Tuning a minibinder against the PA2169 family four-helix-bundle protein

The starting design is a 65-residue minibinder that lays two helices against its target, a PA2169 family four-helix-bundle protein. All structures here are computed, so read every effect on binding as a prediction rather than a measurement.

Target sequence: MATNHEINVEGLNHLVTIANDGEKGYNTAAEQAHNPILKAAFLRMAVERAEFAVELKGLVRLNGGDPDTGGGPVGALHRAWIDIKTALSSDDDKAILNECITGDKAAVNAYETELKDTYLPVEHRAVLERQLKIIKDALFTVESELRQLE

Starting binder sequence: SPTSAEIAAERKDLRHLAKIDSMYDEARSLYLTDGLSGKQKQALKDLMQAFLDYRAAIEARRRAR

Folding the sequences together gives this model.
């Protein structure tokens, strides 16, 4: 069976995009939040997502590919949409937390999809599984914060 | 049967279509809300048109494959 390098590289680059989106999403949440405890948590989560992107780009190279720069048209459209949505959205804590939950659920789904659908070596899969656990822990934290406001 | 490279390209195109469709649906819902200024509505309309244009480009690429 072929090594399927193209499928592995594409899957890892999908997750690079997910991590970059997560970093931007949590930085946006931190800018909007007025609660300093939430702001600090969002900044920590943004840093974590930035670190994930660095690790994933390394895996792309190890699997024989070039890391995605995020410069394609879909990336540009996504960034433009996020800026417009943010400018038009409520900045109350519930709305901010709901947006973070939506983003982290999408990230969990993306990681689970690529763990299922790629042919990565076991040591590379372990990196994805560790990052996924951290995302799930972040999702639980954000859901708990939202529940406390209800 | 498709090559590994063709499978990867199709996976990427399908993900991009799904992402564009999700953003379009959200932008349309926001466009239809009350209280937006004319400038705000125009910005959403321009972005929605860009989503449709690139969606069409992706679909054309898939058909040619």
């Amino acid at each position: 069976m072929a090594t399927n390098h193209e499928i592995n590289v594409e899957g890892l680059n999908h997750l690079v995009t997910i991590a970059n989106d997560g970093e931007k999403g949590y930085n946006t949440a931190a800018e909007q939040a007025h609660n300093p405890i939430l702001k600090a948590a969002f900044l920590r989560m943004a840093v974590e997502r930035a670190e994930f992107a660095v690790e994933l780009k390394g895996l792309v190279r190890l699997n024989g590919g070039d890391p995605d720069t995020g410069g394609g048209p879909v990336g540009a459209l996504h960034r433009a949409w996020i800026d417009i949505k943010t400018a038009l959205s409520s900045d109350d804590d519930k709305a901010i937390l709901n947006e973070c939950i939506t983003g982290d659920k999408a990230a969990v789904n993306a990681y689970e999809t690529e763990l299922k659908d790629t042919y990565l070596p076991v040591e590379h899969r372990a990196v994805l599984e560790r990052q996924l656990k951290i995302i799930k822990d972040a999702l639980f934290t954000v859901e708990s914060e939202l529940r406390q406001l209800e | 049967s498709p090559t590994s490279a063709e499978i990867a390209a199709e996976r990427k195109d399908l993900r991009h279509l799904a992402k564009i469709d999700s953003m379009y649906d959200e932008a349309r819902s926001l466009y239809l809300t009350d209280g937006l200024s004319g400038k705000q509505k125009q910005a959403l309309k321009d972005l929605m048109q860009a989503f449709l244009d690139y969606r069409a480009a992706i679909e054309a690429r898939r058909r040619a494959r």

The binder's first helix makes the charged contacts. Its Arg11 forms salt bridges with target Glu10 and Glu114, its Arg15 with target Glu10, its Lys19 with target Asp21, and its Glu26 with target Lys85. The second helix lays Leu44, Leu47, Phe51 and Tyr54 along a nonpolar strip of the target formed by Pro73, Val74, Leu77, Ala80, Trp81, Ile84 and Leu88. All mutations are in the binder, and each mutant is compared with the current lead, initially this design.

Mutant 1. Q: Which way do Phe51→Asn and Tyr54→Glu shift affinity? A: Upward; predicted affinity rises, and this mutant becomes the current lead. Asn51 only grazes target Leu77, whereas the phenylalanine lay against both Leu77 and Trp81. Glu54 keeps the tyrosine's contacts with target Pro73 and Leu77 but loses Val74. Elsewhere, binder Ile20 and Met23 reach target Val74 and Leu77, and binder Ser4 gains a hydrogen bond to target Glu6. These adjustments may offset the lost rings, but neither mutation can be credited alone.

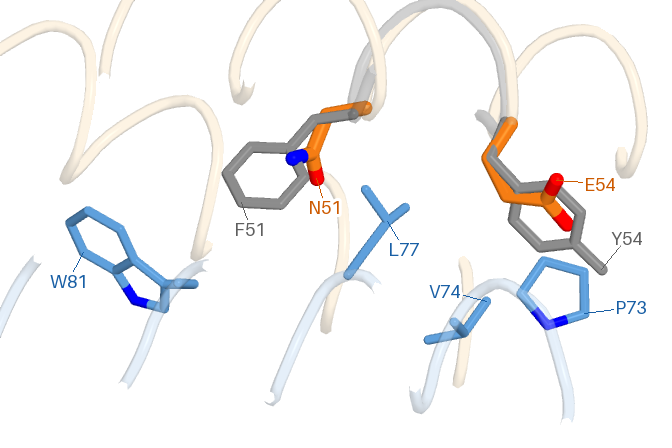
Tyr54→Glu and Phe51→Asn beside target Pro73, Val74, Leu77 and Trp81, with old side chains gray, new ones orange and target residues blue. Each close-up shows one of several predicted models, with close polar atoms joined by dashes; only those that persist from model to model count as bonds in the text.

Mutant 2. Q: Make a call on Ser4→Gly with His16→Asp: keep, cut or indifferent? A: Indifferent; predicted binding is about flat, so the lead stands. Glycine gives up the serine's hydrogen bonds to target Glu6 and the backbone of Thr3. Asp16 rests on target Val74 as the histidine did, while binder Arg15 adds a hydrogen bond to target His14 and a salt bridge to Glu114. The serine's bonds may be dispensable, or these gains may balance them.

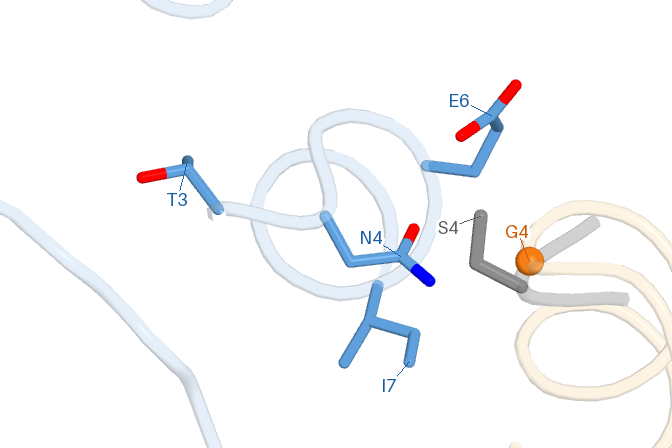
Ser4→Gly beside target Thr3, Asn4, Glu6 and Ile7.

Mutant 3. Q: A quick check on His16→Asp with Ala43→Lys: gain, loss or wash? A: A predicted wash, leaving the lead unchanged. Asp16 again touches target Val74, and binder Arg15 picks up the same extra bonds. Lys43 only brushes target Ile84, where the alanine sat snugly. Both positions appear tolerant of a charge.

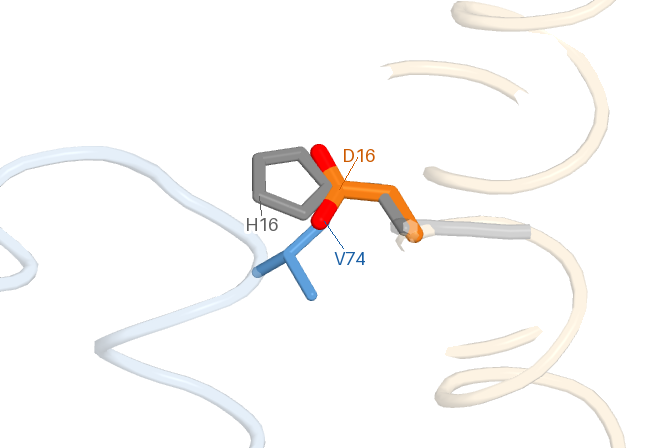
His16→Asp beside target Val74.

Mutant 4. Q: True or false: the mutant with Arg15→Leu and Ala27→Gly binds less tightly than the current lead. A: True; it is predicted to bind far less tightly. Leu15 still meets target His14 but cannot form the arginine's salt bridge with Glu10. Gly27 nearly loses the alanine's contact with target Trp81, and glycine tends to loosen a helix. Either change could be costly.

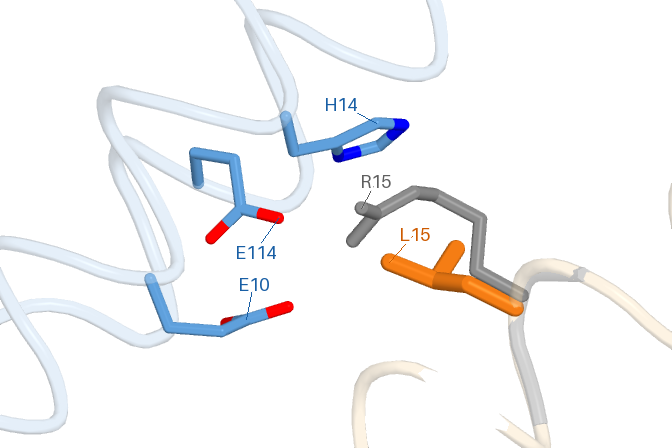
Arg15→Leu beside target Glu10, His14 and Glu114.

Mutant 5. Q: Where does affinity go with Arg15→Met and Leu47→Met? A: Downward; it likely drops steeply. Met15 leaves target Glu10 and His14 for Asn109, Ala110 and Thr113, and binder Arg11 reaches target Asp117, suggesting that the first helix has shifted. Met47 keeps the leucine's contacts with target Trp81 and Ile84 and adds Leu77, so the lost arginine is the more natural suspect.

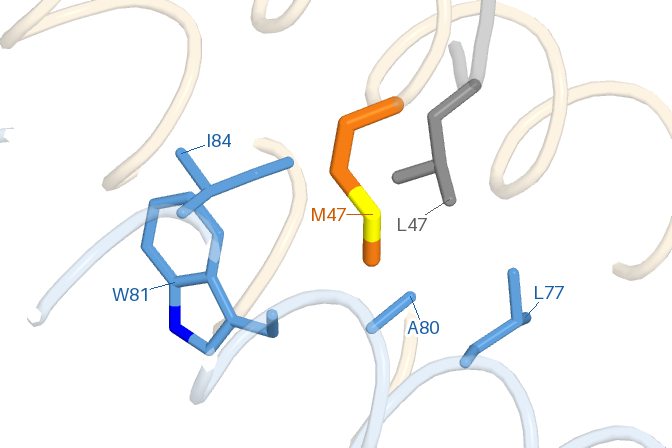
Leu47→Met beside target Leu77, Ala80, Trp81 and Ile84.

Mutant 6. Q: Keep, cut or indifferent on Arg15→Val with Ile58→Phe? A: Cut; predicted binding worsens greatly, and the mutant has no reliable placement on the target. Valine is too short and uncharged to reproduce the arginine's bridge to target Glu10. Ile58 only skimmed target Val74, and what a ring does there cannot be judged.

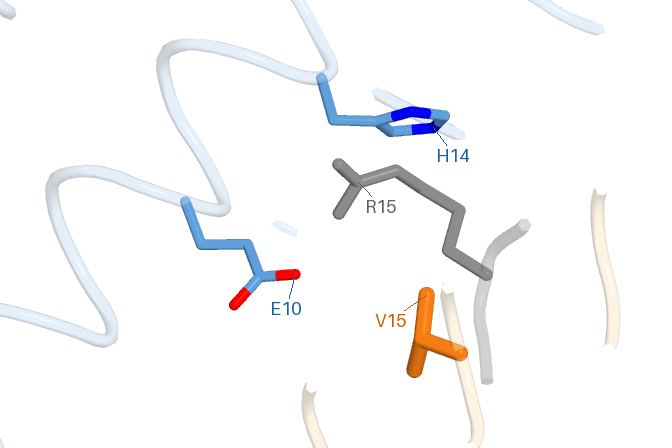
Arg15→Val beside target Glu10 and His14.

Mutant 7. Q: Are Gln40→Glu and Glu54→Arg a gain, a loss or a wash? A: A large predicted loss, with no trustworthy bound structure. In the lead, Gln40 lies on target Leu88, and Glu54 on target Pro73 and Leu77. One mutation adds a charge beside a nonpolar residue, and the other reverses a charge while lengthening the side chain. Their effects cannot be separated here.

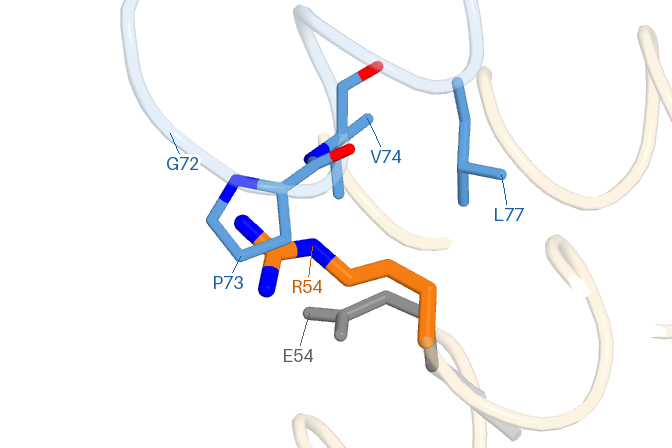
Glu54→Arg, laid onto the earlier design's pose, beside target Gly72, Pro73, Val74 and Leu77.

Mutant 8. Q: True or false: Ala8→Ile with Leu44→Phe weakens binding. A: True; the modelled binding is much weaker. Ile8 meets the same target residues as the alanine, Glu6, Ile7 and Glu10. Phe44 keeps target Ile84 and adds Trp81 and Leu88. The contacts do little to explain the drop, though bulkier side chains may crowd positions that already fit closely.

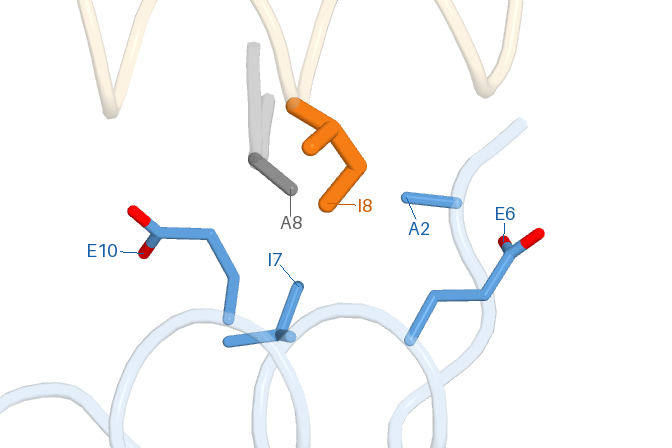
Ala8→Ile beside target Ala2, Glu6, Ile7 and Glu10.

Mutant 9. Q: Predict how affinity moves with Leu47→Phe and Glu54→Arg. A: Downward; it is expected to fall sharply, and where the binder sits becomes uncertain. Leu47 fitted against target Trp81 and Ile84, where a rigid ring may be too large. Arg54 again replaces the glutamate beside target Pro73 and Leu77, so it could be responsible instead.

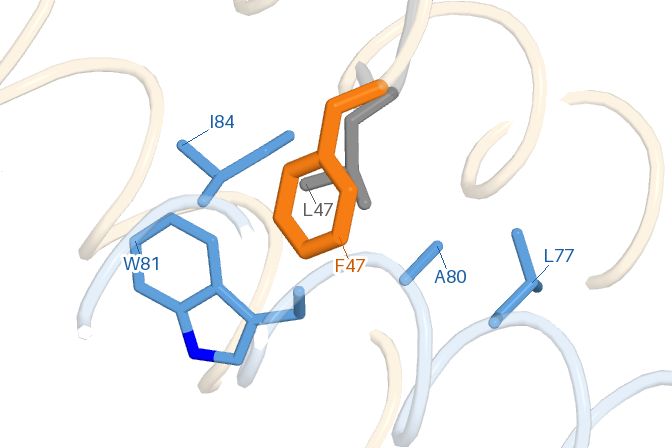
Leu47→Phe, laid onto the earlier design's pose, beside target Leu77, Ala80, Trp81 and Ile84.

Mutant 10. Q: What is your call on Ser4→Gly with Asn51→Phe: keep, cut or indifferent? A: Keep; predicted binding improves, and this becomes the current lead, with Glu54 carried along. Phe51 again covers target Leu77 and Trp81, where asparagine hardly reached Leu77. Gly4 sheds the serine's hydrogen bonds to target Thr3 and Glu6. Restored nonpolar packing is a plausible source of the gain, especially as Gly4 brought no evident benefit in mutant 2, but neither mutation is tested alone.

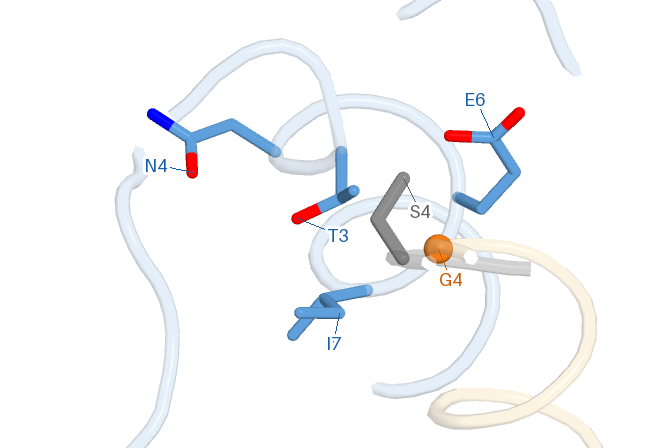
Ser4→Gly beside target Thr3, Asn4, Glu6 and Ile7.

Mutant 11. Q: Gain, loss or wash for Ala8→His with Glu54→Asp? A: A heavy predicted loss, with no dependable binding position. Ala8 sat against target Glu6 and Glu10, and histidine, like isoleucine earlier, demands more room. Asp54 keeps the charge but has a shorter carbon chain to lay on target Pro73, Val74 and Leu77, and it suits a helix less well. Either could contribute.

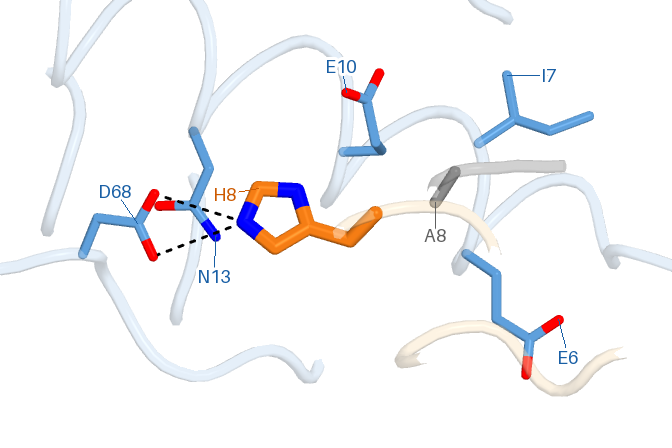
Ala8→His beside target Glu6, Ile7, Glu10, Asn13 and Asp68.

Mutant 12. Q: True or false: with Lys12→His and Glu54→Arg, the binder holds on less tightly than the current lead. A: True; predicted binding is far weaker, and no convincing complex emerges. Lys12 lay against target Glu10, and histidine is shorter and mostly uncharged. Arg54 has now accompanied a large drop with three different partner mutations, which suggests that it fits poorly by target Pro73, Val74 and Leu77.

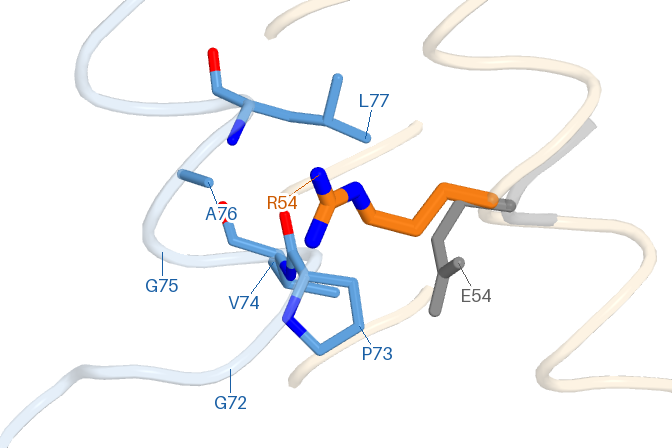
Glu54→Arg, laid onto the earlier design's pose, beside target Pro73, Val74, Ala76 and Leu77.

Mutant 13. Q: In which direction do Leu36→Ile and Phe51→Leu push affinity? A: Neither; it is likely about unchanged, and the lead stays. In the binder's loop, Ile36 grazes target Leu88 just as the leucine did. Leu51 keeps target Leu77 but loses Trp81. A smaller nonpolar side chain apparently serves about as well as the ring.

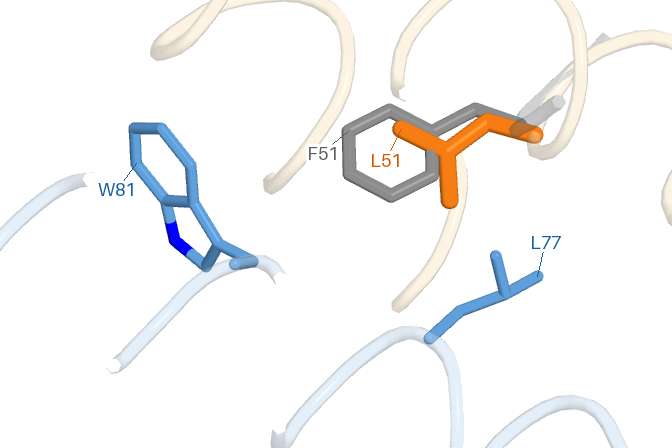
Phe51→Leu beside target Leu77 and Trp81.

Mutant 14. Q: Would you keep Leu30→Arg with Leu44→Asp, cut them, or be indifferent? A: Cut; computed binding is much worse, and the binder finds no credible seat. Leu30 covered target Trp81 and Leu88, and Leu44 covered target Ile84 and Leu88. Pressing charged groups against this greasy patch would strip them of water, a likely reason for the drop.

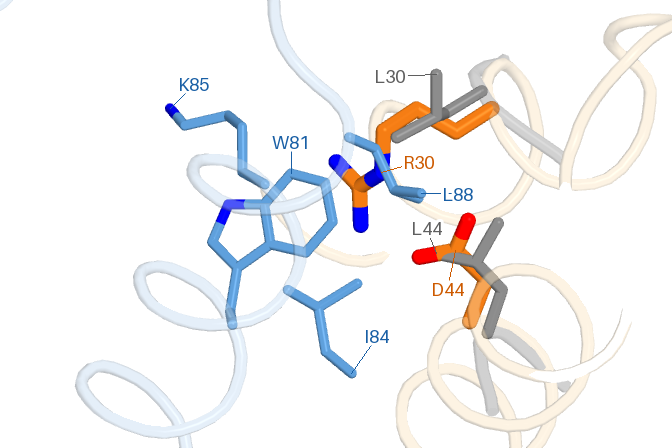
Leu30→Arg and Leu44→Asp, laid onto the earlier design's pose, beside target Trp81, Ile84, Lys85 and Leu88.

Mutant 15. Q: Check Arg15→His with Lys19→Asn: gain, loss or wash? A: A large predicted loss. The salt bridges to target Glu10 and Asp21 both disappear, along with these positions' packing on target His14 and His78. His15 only brushes target Asn109, and Asn19 target Val74 and Ala106. Binder Arg11 reaches target Asp117, as in mutant 5, hinting that the helix slides without its long, positive side chains.

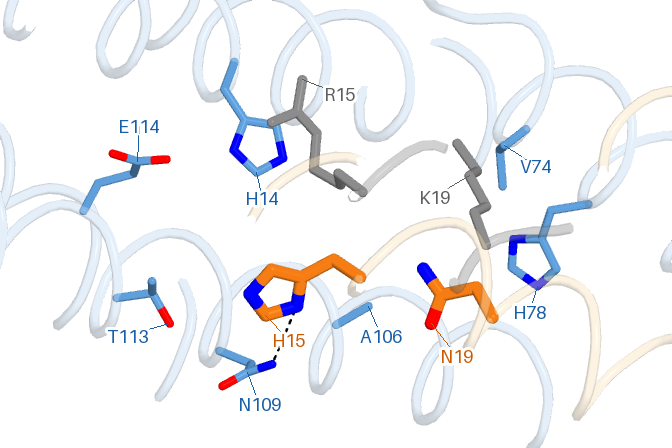
Arg15→His and Lys19→Asn among target His14, Val74, His78, Ala106 and Asn109.

Mutant 16. Q: True or false: Ile7→Val with Arg15→Phe loosens binding relative to the current lead. A: True; predicted binding is plainly weaker. Binder Val7 retains the contact with the target's own Ile7. Phe15 lies against target His14, Thr113 and Glu114 but offers no charge to Glu10. Its broad ring may partly compensate, since this drop is milder than in the other mutants lacking Arg15.

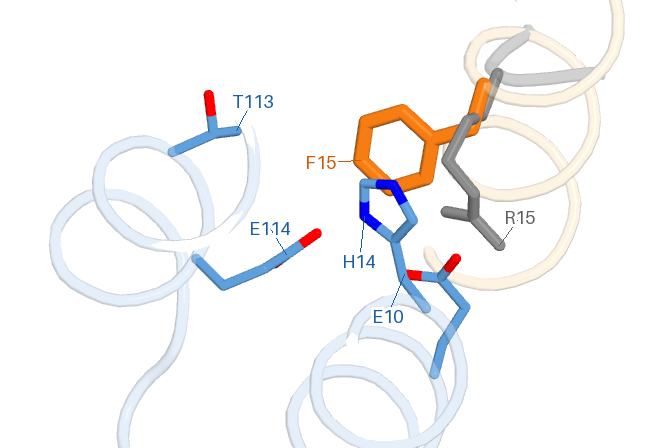
Arg15→Phe beside target Glu10, His14, Thr113 and Glu114.

Mutant 17. Q: Which way does affinity shift with Arg15→Met and Glu26→Arg? A: Downward; it likely plunges, and the binder's placement is unresolved. Met15 again removes the charge facing target Glu10. Glu26 packed against and hydrogen-bonded to target Trp81 while pairing with Lys85, a residue that arginine would be expected to repel. The mutant thus gives up salt bridges at two well-separated points on the first helix.

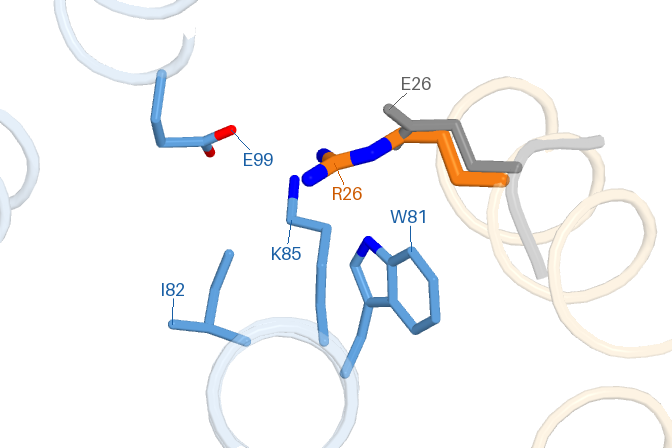
Glu26→Arg, laid onto the earlier design's pose, beside target Trp81, Ile82, Lys85 and Glu99.

Mutant 18. Q: Give a call on Glu26→Leu with Phe51→Leu: keep, cut or indifferent? A: Cut; predicted binding deteriorates badly, leaving no well-defined complex. Leu26 can neither hydrogen-bond to target Trp81 nor pair with Lys85. Leu51 was tolerated in mutant 13, which points to the missing glutamate, although weakening both contacts with target Trp81 together may also matter.

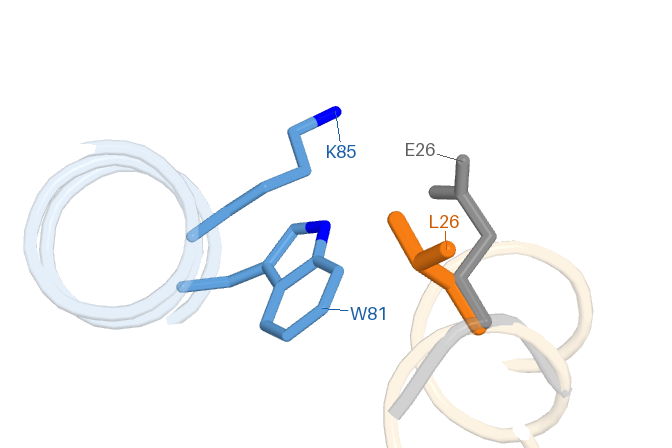
Glu26→Leu, laid onto the earlier design's pose, beside target Trp81 and Lys85.

The best design overall is mutant 10, which has a confidently modelled interface and is predicted to bind far better than the start. Because Phe51 is restored, it differs only by Ser4→Gly and Tyr54→Glu. Its contacts closely resemble the original ones, so they do not explain the size of the gain.

Final binder sequence: SPTGAEIAAERKDLRHLAKIDSMYDEARSLYLTDGLSGKQKQALKDLMQAFLDERAAIEARRRAR

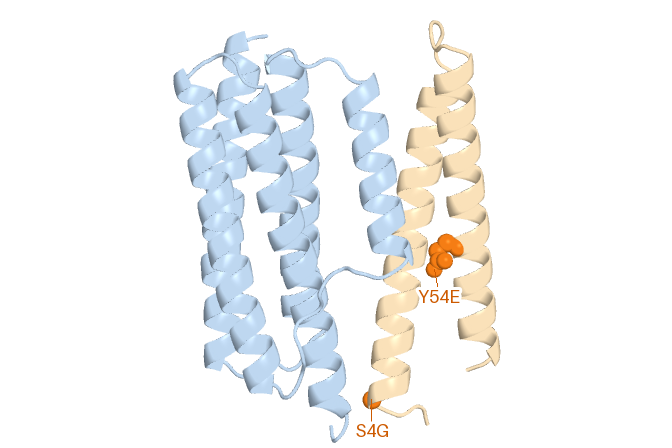
The whole final complex, with the target pale blue, the binder pale orange and the side chains that differ from the start as orange spheres.

For this target, the predictions favor a charged first helix beside a closely fitted nonpolar patch, though paired mutations make each position's role an inference. They favor arginine at binder position 15, facing target Glu10 and His14, and glutamate at 26, facing target Trp81 and Lys85, since every mutant replacing either fares worse. The best design also retains Arg11, Lys12 and Lys19 opposite the target's acidic residues. Around target Trp81, Ile84 and Leu88, the predictions favor leucines at binder positions 30, 44 and 47, with small alanines at 27 and, near target Glu10, at 8. Position 51 does well with phenylalanine or leucine against target Leu77, and position 54 with glutamate, while 4, 16, 36 and 43 appear forgiving. The changes to avoid are losing the first helix's salt bridges, adding bulk at 8, 44 or 47, putting charges at 30 and 44, and placing arginine or possibly aspartate at 54.